# Side-chain swaps in a minibinder against HspR

The target is the putative heat shock protein HspR from Microbacterium oxydans.

Target sequence: MDSSAHTRPVYTMSIAAELLNLPPATLRLYERKGLIDPARTEGGTRRYSAEDIDRMRRIAELQTDGVNLTGIGHVMGLQDENAELRASLDRHEPR

Starting binder sequence: SETPEERAVRYFRKNGISIDDLREVIARTPDEELAVALYARFGEDADPDEFDQAIDEFERAERAR

A model of the two together, with the target as the first chain:
């Protein structure tokens, strides 16, 4: 419920690229490959959330490990599923 | 008033970027690689936010033709 700050799209492309120490073109490549989906302002300008930045940092780390972008998509999909399963278990609702 | 394409063209001309060169890159580059190619050729010294908006507007207009 209180993760809205993490998902709030507040960072410009220039700030996101600086925080990641990545070329802006790389952020566009990640988006084109479907690995992130940044929000847009009413004027059409991209805005990134802290969640987007965390995802791109993970992508860049996997690339450094030699994983191609298709494989990164699979890894991150599995990571997302694992996180959801763990969160479901932690909710410990009665059955 | 100025269309998004006209705004993008004004930006590129102000920054010394050839419209013919942009069109050639768009024509020769697969869609999934296009942004990287445009940044590499034309975006080296550009403000990323301004450049991104301009190539997004120009690319969208080129696709509509």
């Amino acid at each position: 419920m209180d993760s809205s700050a993490h998902t709030r799209p507040v960072y410009t492309m220039s700030i996101a690229a600086e925080l990641l120490n990545l070329p802006p073109a790389t952020l566009r490549l990640y988006e084109r490959k479907g690995l992130i989906d940044p929000a847009r302002t009413e004027g059409g300008t991209r805005r990134y959330s802290a969640e987007d930045i965390d995802r791109m940092r993970r992508i860049a780390e996997l690339q450094t490990d030699g994983v191609n972008l298709t494989g990164i998509g699979h890894v991150m999909g599995l990571q997302d599923e694992n996180a959801e399963l763990r969160a479901s278990l932690d909710r410990h609702e009665p059955r | 008033s100025e269309t998004p394409e006209e705004r993008a063209v004004r930006y590129f001309r102000k920054n010394g970027i050839s419209i013919d060169d942009l069109r050639e890159v768009i024509a020769r580059t697969p869609d999934e690689e296009l942004a990287v190619a445009l940044y590499a050729r034309f975006g080296e010294d550009a403000d990323p936010d301004e450049f991104d908006q301009a190539i997004d507007e120009f690319e969208r207009a080129e696709r509509a033709r």

All structures and outcomes here are computed predictions, and none comes from an experiment.

## 1. Binder positions 32, 35 and 56

The first mutant changes glutamate 32 to alanine, alanine 35 to leucine and aspartate 56 to serine. It ranks lower than the starting design, which remains the baseline.

Originally, binder Glu32 only grazes the target, Ala35 rests against target Arg28, and Asp56 forms salt bridges with target Arg40 and Arg46. The mutant cannot be placed reliably, so its contacts are unknown. Neutral serine cannot keep those bridges, a plausible cost, but the swaps cannot be judged separately.

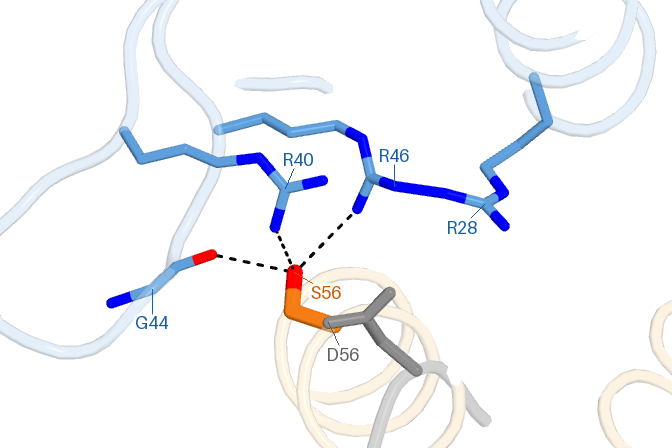
Binder aspartate 56 (gray) to serine (orange), with target Arg28, Arg40, Gly44 and Arg46 in blue. Dashes in these pictures mark polar contacts in a single prediction; the text follows the consensus of the predictions, so the two can differ.

## 2. Binder position 49

Swapping aspartate 49 to tryptophan is expected to hurt, and the baseline stays.

Binder Asp49, early in helix 4, hydrogen bonds to the backbone of target Met13 and Ser14 and to the Ser14 side chain. With tryptophan, no dependable arrangement emerges. A small carboxylate readily accepts hydrogen bonds from backbone amides, a job the bulky indole probably cannot take over.

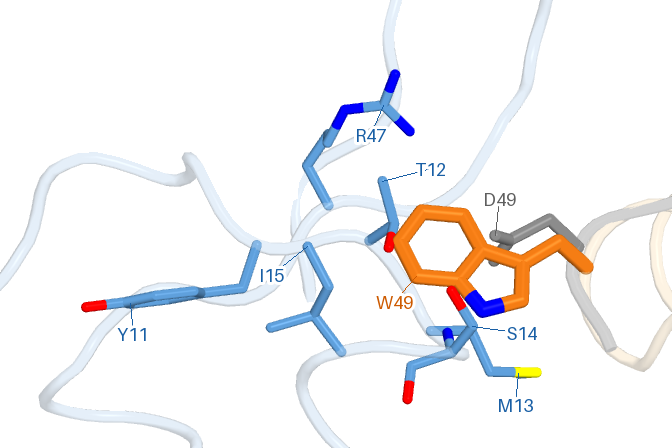
Aspartate 49 to tryptophan, laid onto the baseline pose, with target Tyr11, Thr12, Met13, Ser14, Ile15 and Arg47.

## 3. Binder positions 31 and 55

Aspartate 31 to glutamine, together with isoleucine 55 to arginine, is predicted to destabilize the complex greatly. Neither is kept.

In the baseline, binder Asp31 brushes target Arg32 and binder Ile55 brushes target Arg28. The mutant's placement is uncertain, and such light contacts hardly explain the drop. Charge may: the pair removes an acid and adds a base beside positively charged target residues.

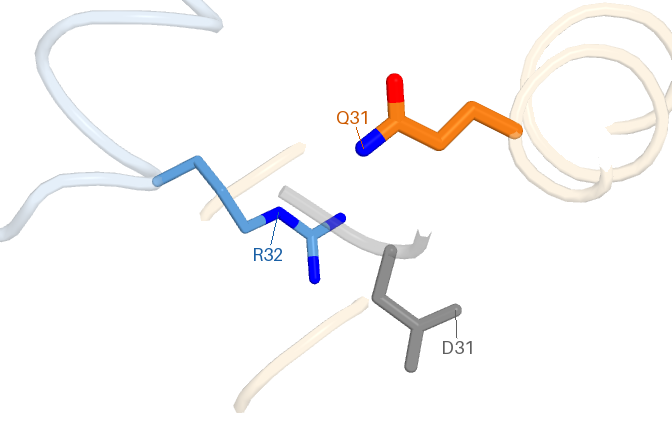
Aspartate 31 to glutamine, superimposed on the baseline pose, with target Arg32.

## 4. Binder positions 36, 39 and 48

This mutant combines valine 36 to phenylalanine, tyrosine 39 to asparagine and proline 48 to phenylalanine. It ranks lower and is set aside.

Binder Tyr39 lies against target Pro24 and Ala25, binder Pro48 meets target Ser14 and Pro24, and binder Val36 just reaches target Ala25. The mutant has no trustworthy binding geometry. Losing the tyrosine ring, adding bulk nearby or removing the proline that starts helix 4 could each contribute.

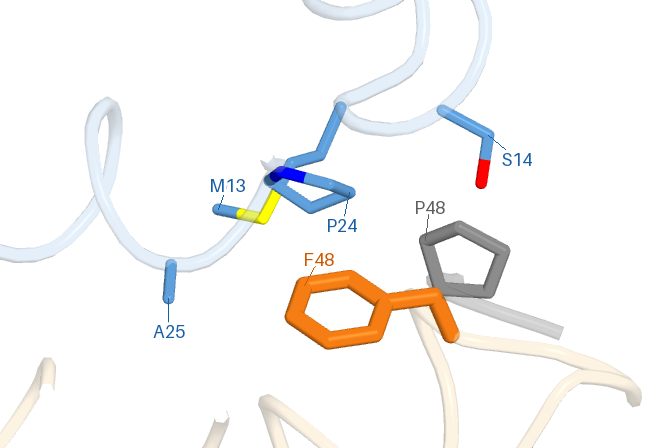
Proline 48 to phenylalanine, with target Met13, Ser14, Pro24 and Ala25.

## 5. Binder position 35

Changing alanine 35 to aspartate is expected to help, and this mutant becomes the baseline.

From helix 3, binder Ala35 simply leans on target Arg28. Aspartate keeps that contact, reaches target Ala25 and forms salt bridges with target Arg28 and Arg32. Binder Tyr39 also settles against target Arg28. The gain probably comes from putting a negative charge within easy reach of these arginines.

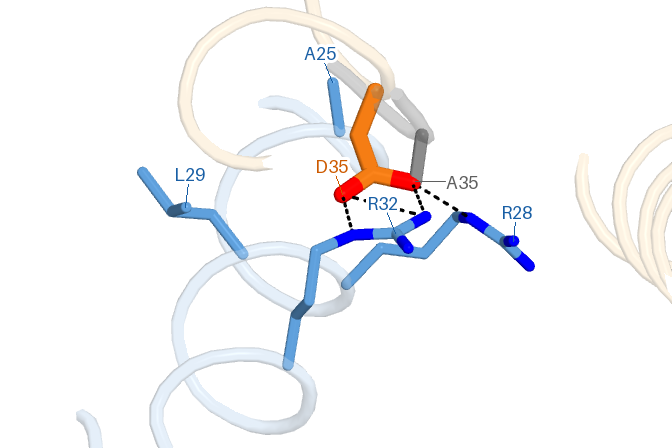
Alanine 35 to aspartate, with target Ala25, Arg28, Leu29 and Arg32.

## 6. Binder positions 39 and 56

With tyrosine 39 to phenylalanine and aspartate 56 to glycine, the design ranks far lower. The baseline is unchanged.

Binder Tyr39 covers target Pro24, Ala25 and Arg28, while binder Asp56 pairs with target Arg28, Arg40 and Arg46. The mutant's contacts are too uncertain to read. Phenylalanine preserves the ring, whereas glycine removes the charge and tends to loosen helices. That makes glycine the likelier cause, though it is not tested alone.

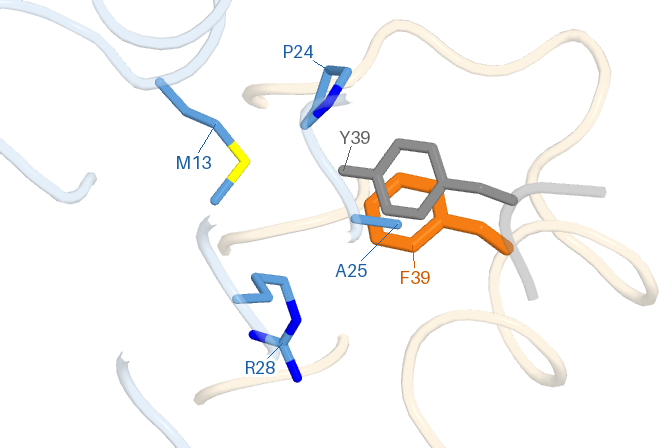
Tyrosine 39 to phenylalanine, with target Met13, Pro24, Ala25 and Arg28.

## 7. Binder positions 32, 52 and 53

The swaps are glutamate 32 to isoleucine, aspartate 52 to threonine and glutamine 53 to methionine. Together they are predicted to stabilize the complex greatly, and all enter the baseline.

Binder residue 32 stays peripheral. Binder Thr52 gives up salt bridges to target Arg28 and Arg46 and sits against target Met13 and Arg28. Binder Met53 rests on target Gly44, replacing glutamine's hydrogen bond to the backbone of target Gly43. Nearby, binder Pro48 and Asp49 gain packing against target Met13, and binder Arg60 no longer sits near the like charge of target Arg40. Helix 4 may be seating better, but this mutant cannot show which swap is responsible.

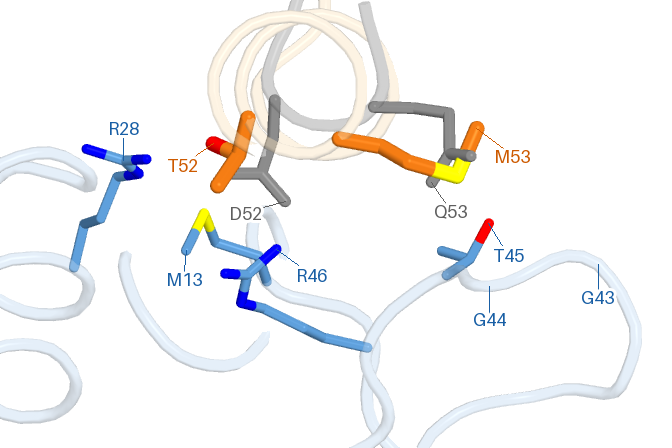
Aspartate 52 to threonine and glutamine 53 to methionine, with target Met13, Arg28, Gly43, Gly44, Thr45 and Arg46.

## 8. Binder position 55

Isoleucine 55 to glutamine leaves the ranking about level, so the baseline keeps isoleucine.

Either side chain only skims target Arg28, and glutamine also skims target Arg32. Binder Thr52 gains a hydrogen bond to target Arg46, while binder Glu59 loses its bridge to target Arg28 and binder Asp49 its contact with target Thr12. These changes may offset one another, and the position seems to tolerate a neutral polar residue.

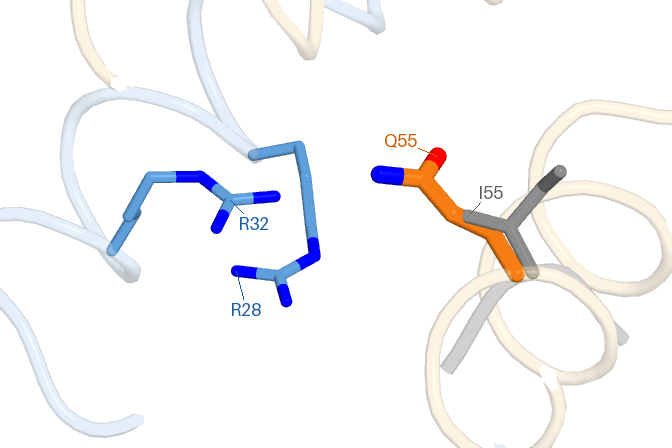
Isoleucine 55 to glutamine, with target Arg28 and Arg32.

## 9. Binder positions 35, 55 and 59

Combining aspartate 35 to tyrosine, isoleucine 55 to leucine and glutamate 59 to glutamine is expected to hurt badly. None is carried forward.

Binder Asp35 and Glu59 both form salt bridges with target Arg28 and Arg32, while binder Ile55 makes only glancing contact. No reliable complex is predicted for the mutant. Removing both acids probably leaves those arginines short of partners, and tyrosine may also crowd the site.

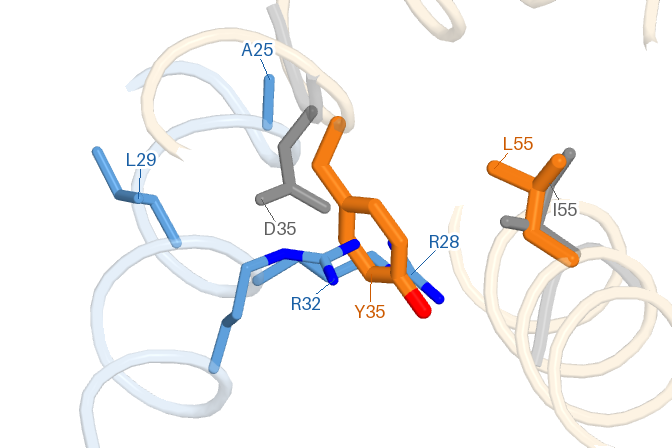
Aspartate 35 to tyrosine and isoleucine 55 to leucine, laid onto the baseline pose, with target Ala25, Arg28, Leu29 and Arg32.

## 10. Binder positions 31 and 49

A mutant carrying aspartate 31 to asparagine and aspartate 49 to leucine ranks far below the baseline and is dropped.

Binder Asp31 is at the fringe, but Asp49 nestles among target Thr12, Met13 and Thr45 and hydrogen bonds to the backbone of target Met13 and Ser14. Where the mutant sits is unclear. Leucine, like tryptophan, cannot accept those bonds, which points to position 49 without excluding a cost at 31.

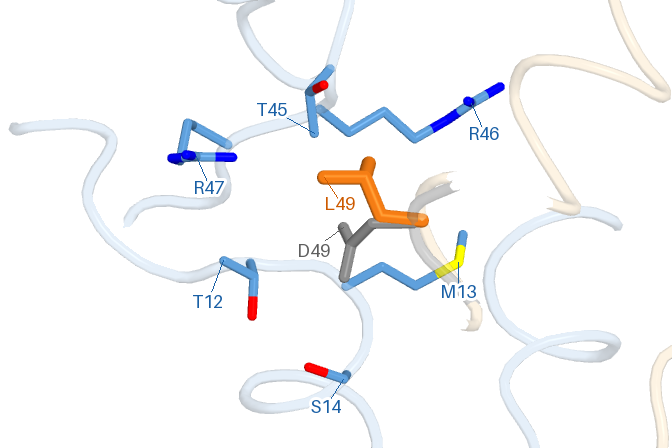
Aspartate 49 to leucine, superimposed on the baseline pose, with target Thr12, Met13, Ser14, Thr45, Arg46 and Arg47.

## 11. Binder positions 17 and 35

Isoleucine 17 to leucine plus aspartate 35 to glutamate is predicted to destabilize the complex severely, so the baseline holds.

Binder residue 17, in a loop, has no lasting target contact in either form. Binder Glu35 keeps the bridges to target Arg28 and Arg32 and adds packing against the latter. The contacts do not explain the result. The longer acid may cost more to hold in place, or the loop swap may disturb the binder's fold.

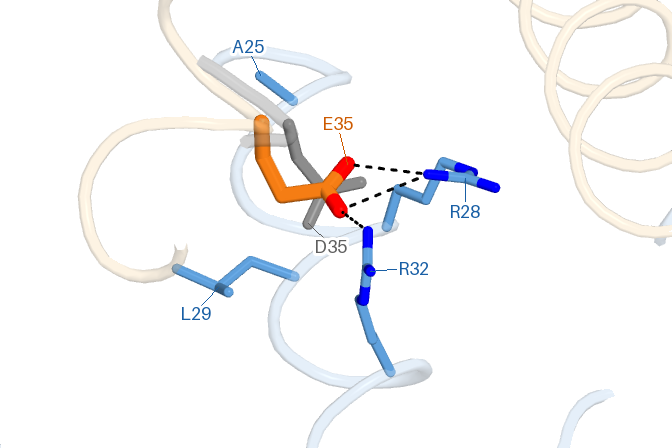
Aspartate 35 to glutamate, with target Ala25, Arg28, Leu29 and Arg32.

## 12. Binder position 59

On its own, glutamate 59 to tyrosine ranks far lower and is not kept.

Binder Glu59 bridges to target Arg28 and Arg32, whereas tyrosine scarcely reaches the latter. Binder Arg63 is no longer close to target Arg32, but any relief from that repulsion appears insufficient. This single swap suggests that the negative charge at 59 matters.

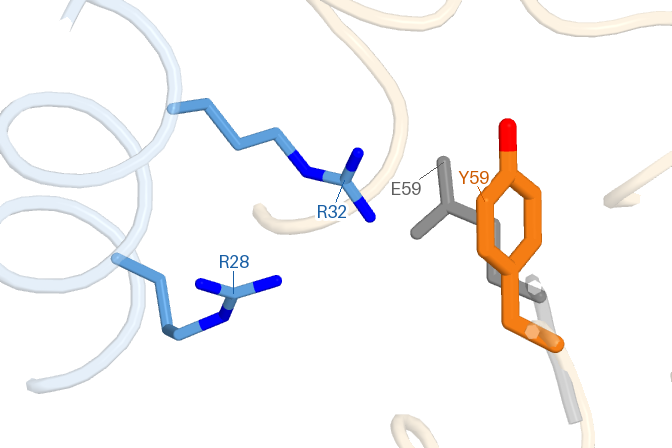
Glutamate 59 to tyrosine, with target Arg28 and Arg32.

## 13. Binder positions 39 and 53

Next come tyrosine 39 to phenylalanine and methionine 53 to threonine. The mutant ranks higher and becomes the baseline.

Binder Phe39 stays on target Pro24 and Ala25 but leaves target Arg28. Binder Thr53 trades packing against target Gly44 for a hydrogen bond to target Thr45. Binder Leu34 now meets target Arg32, and binder Thr52 hydrogen bonds to target Arg46. The new polar contacts may explain the gain, though neither swap is isolated. Phenylalanine's acceptance here strengthens the suspicion that glycine caused the drop in mutant 6.

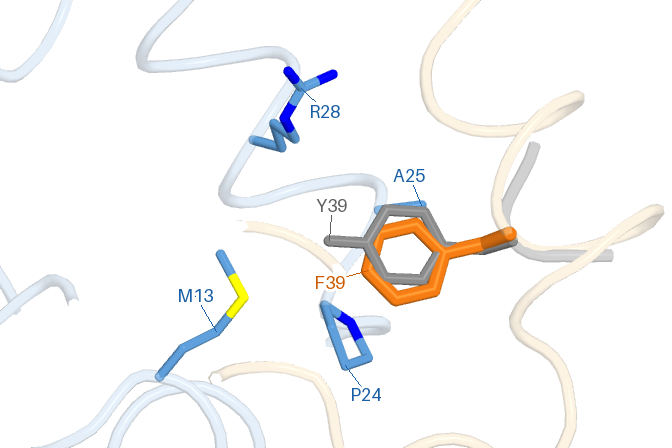
Tyrosine 39 to phenylalanine, with target Met13, Pro24, Ala25 and Arg28.

## 14. Binder position 52

Reverting threonine 52 to aspartate is expected to hurt greatly. Threonine stays.

Aspartate keeps contact with target Met13 and restores salt bridges to target Arg28 and Arg46. However, binder Asp31 and Leu34 lose their packing against target Arg32, binder Asp35 leaves target Leu29, and binder Arg60 again approaches target Arg40. A carboxylate may be costly to bury beside methionine, or may repel the binder's neighboring acids. The result suggests that Thr52 contributed to the gain in mutant 7.

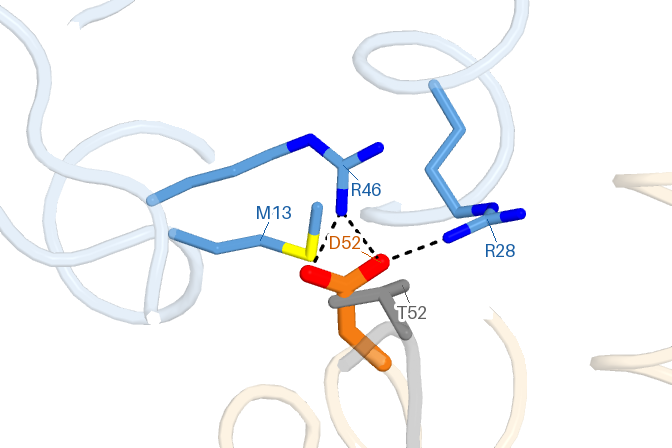
Threonine 52 to aspartate, with target Met13, Arg28 and Arg46.

## 15. Binder positions 47 and 49

Aspartate 47 to glutamine with aspartate 49 to glutamate is predicted to destabilize the complex sharply. Both are discarded.

In the loop before helix 4, binder Asp47 hydrogen bonds to target Ser14, while glutamine finds no stable partner. Binder Glu49 bonds to target Thr12 and Ser14 but loses the bond to the target's Met13 backbone. The binder shifts, and its Thr53 loses the bond to target Thr45. This site probably needs aspartate's short reach as well as its charge, although the loss at 47 may also matter.

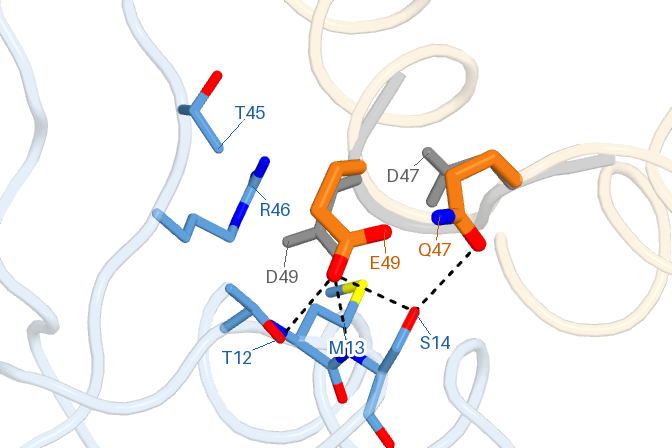
Aspartate 49 to glutamate and aspartate 47 to glutamine, with target Thr12, Met13, Ser14, Thr45 and Arg46.

## 16. Binder positions 39 and 52

Pairing phenylalanine 39 to tyrosine with threonine 52 to aspartate ranks far lower, leaving the baseline in place.

Either ring at binder position 39 covers target Pro24 and Ala25. Binder Asp52 bridges to target Arg28 and Arg46 and adds a backbone hydrogen bond with the former. Yet helix 3 loses the same packing against target Leu29 and Arg32 as in mutant 14, so aspartate is the likely cause.

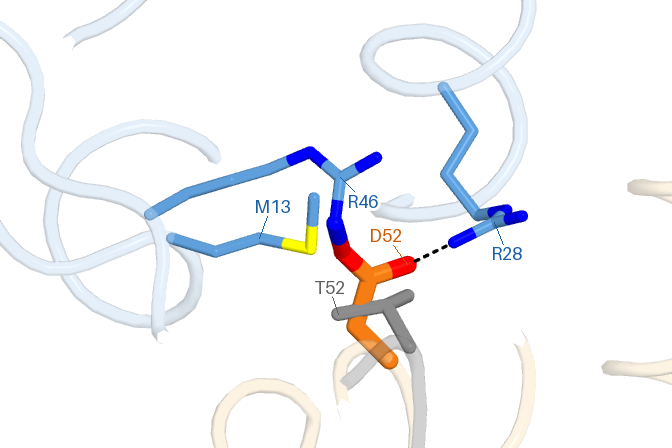
Threonine 52 to aspartate, with target Met13, Arg28 and Arg46.

## The final design and what the target favors

Mutant 13 is the best overall and ranks far higher than the start. It differs from the starting binder by Ile32, Asp35, Phe39, Thr52 and Thr53, and its interface is predicted with confidence.

Final binder sequence: SETPEERAVRYFRKNGISIDDLREVIARTPDIELDVALFARFGEDADPDEFTTAIDEFERAERAR

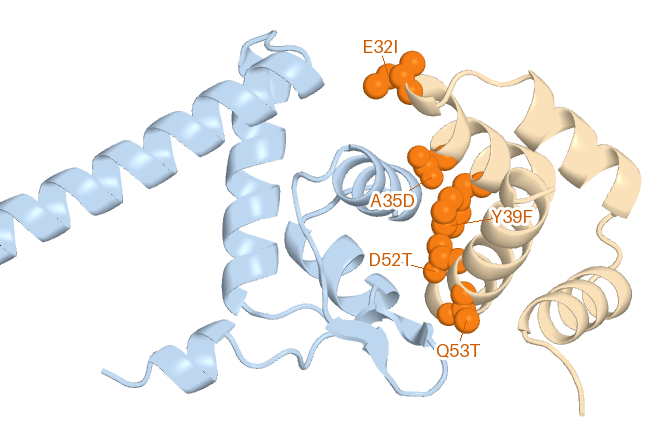
The final complex, with the target pale blue, the binder pale orange and side chains that differ from the start as orange spheres.

The predictions favor an acidic binder face, with Asp35, Asp56 and Glu59 meeting the patch formed by target Arg28, Arg32, Arg40 and Arg46. They also favor a short acid at binder position 49 for the backbone of target Met13 and Ser14, supported by binder Asp47. Single swaps back the choices at 35, 49 and 59, while the evidence for 47 and 56 comes from combinations.

Among these charges, the favored residues are neutral. Threonine suits binder position 52 beside target Met13 and, less certainly, position 53 beside target Thr45. An aromatic ring at binder position 39 and proline at 48 cover the area around target Pro24.

The predictions argue against aspartate at binder position 52 despite its salt bridges, against bulk at 49, and against removing the acids that face the arginines. More tentatively, they disfavor a positive charge at 55 and lengthening the aspartates at 35 or 49 to glutamate.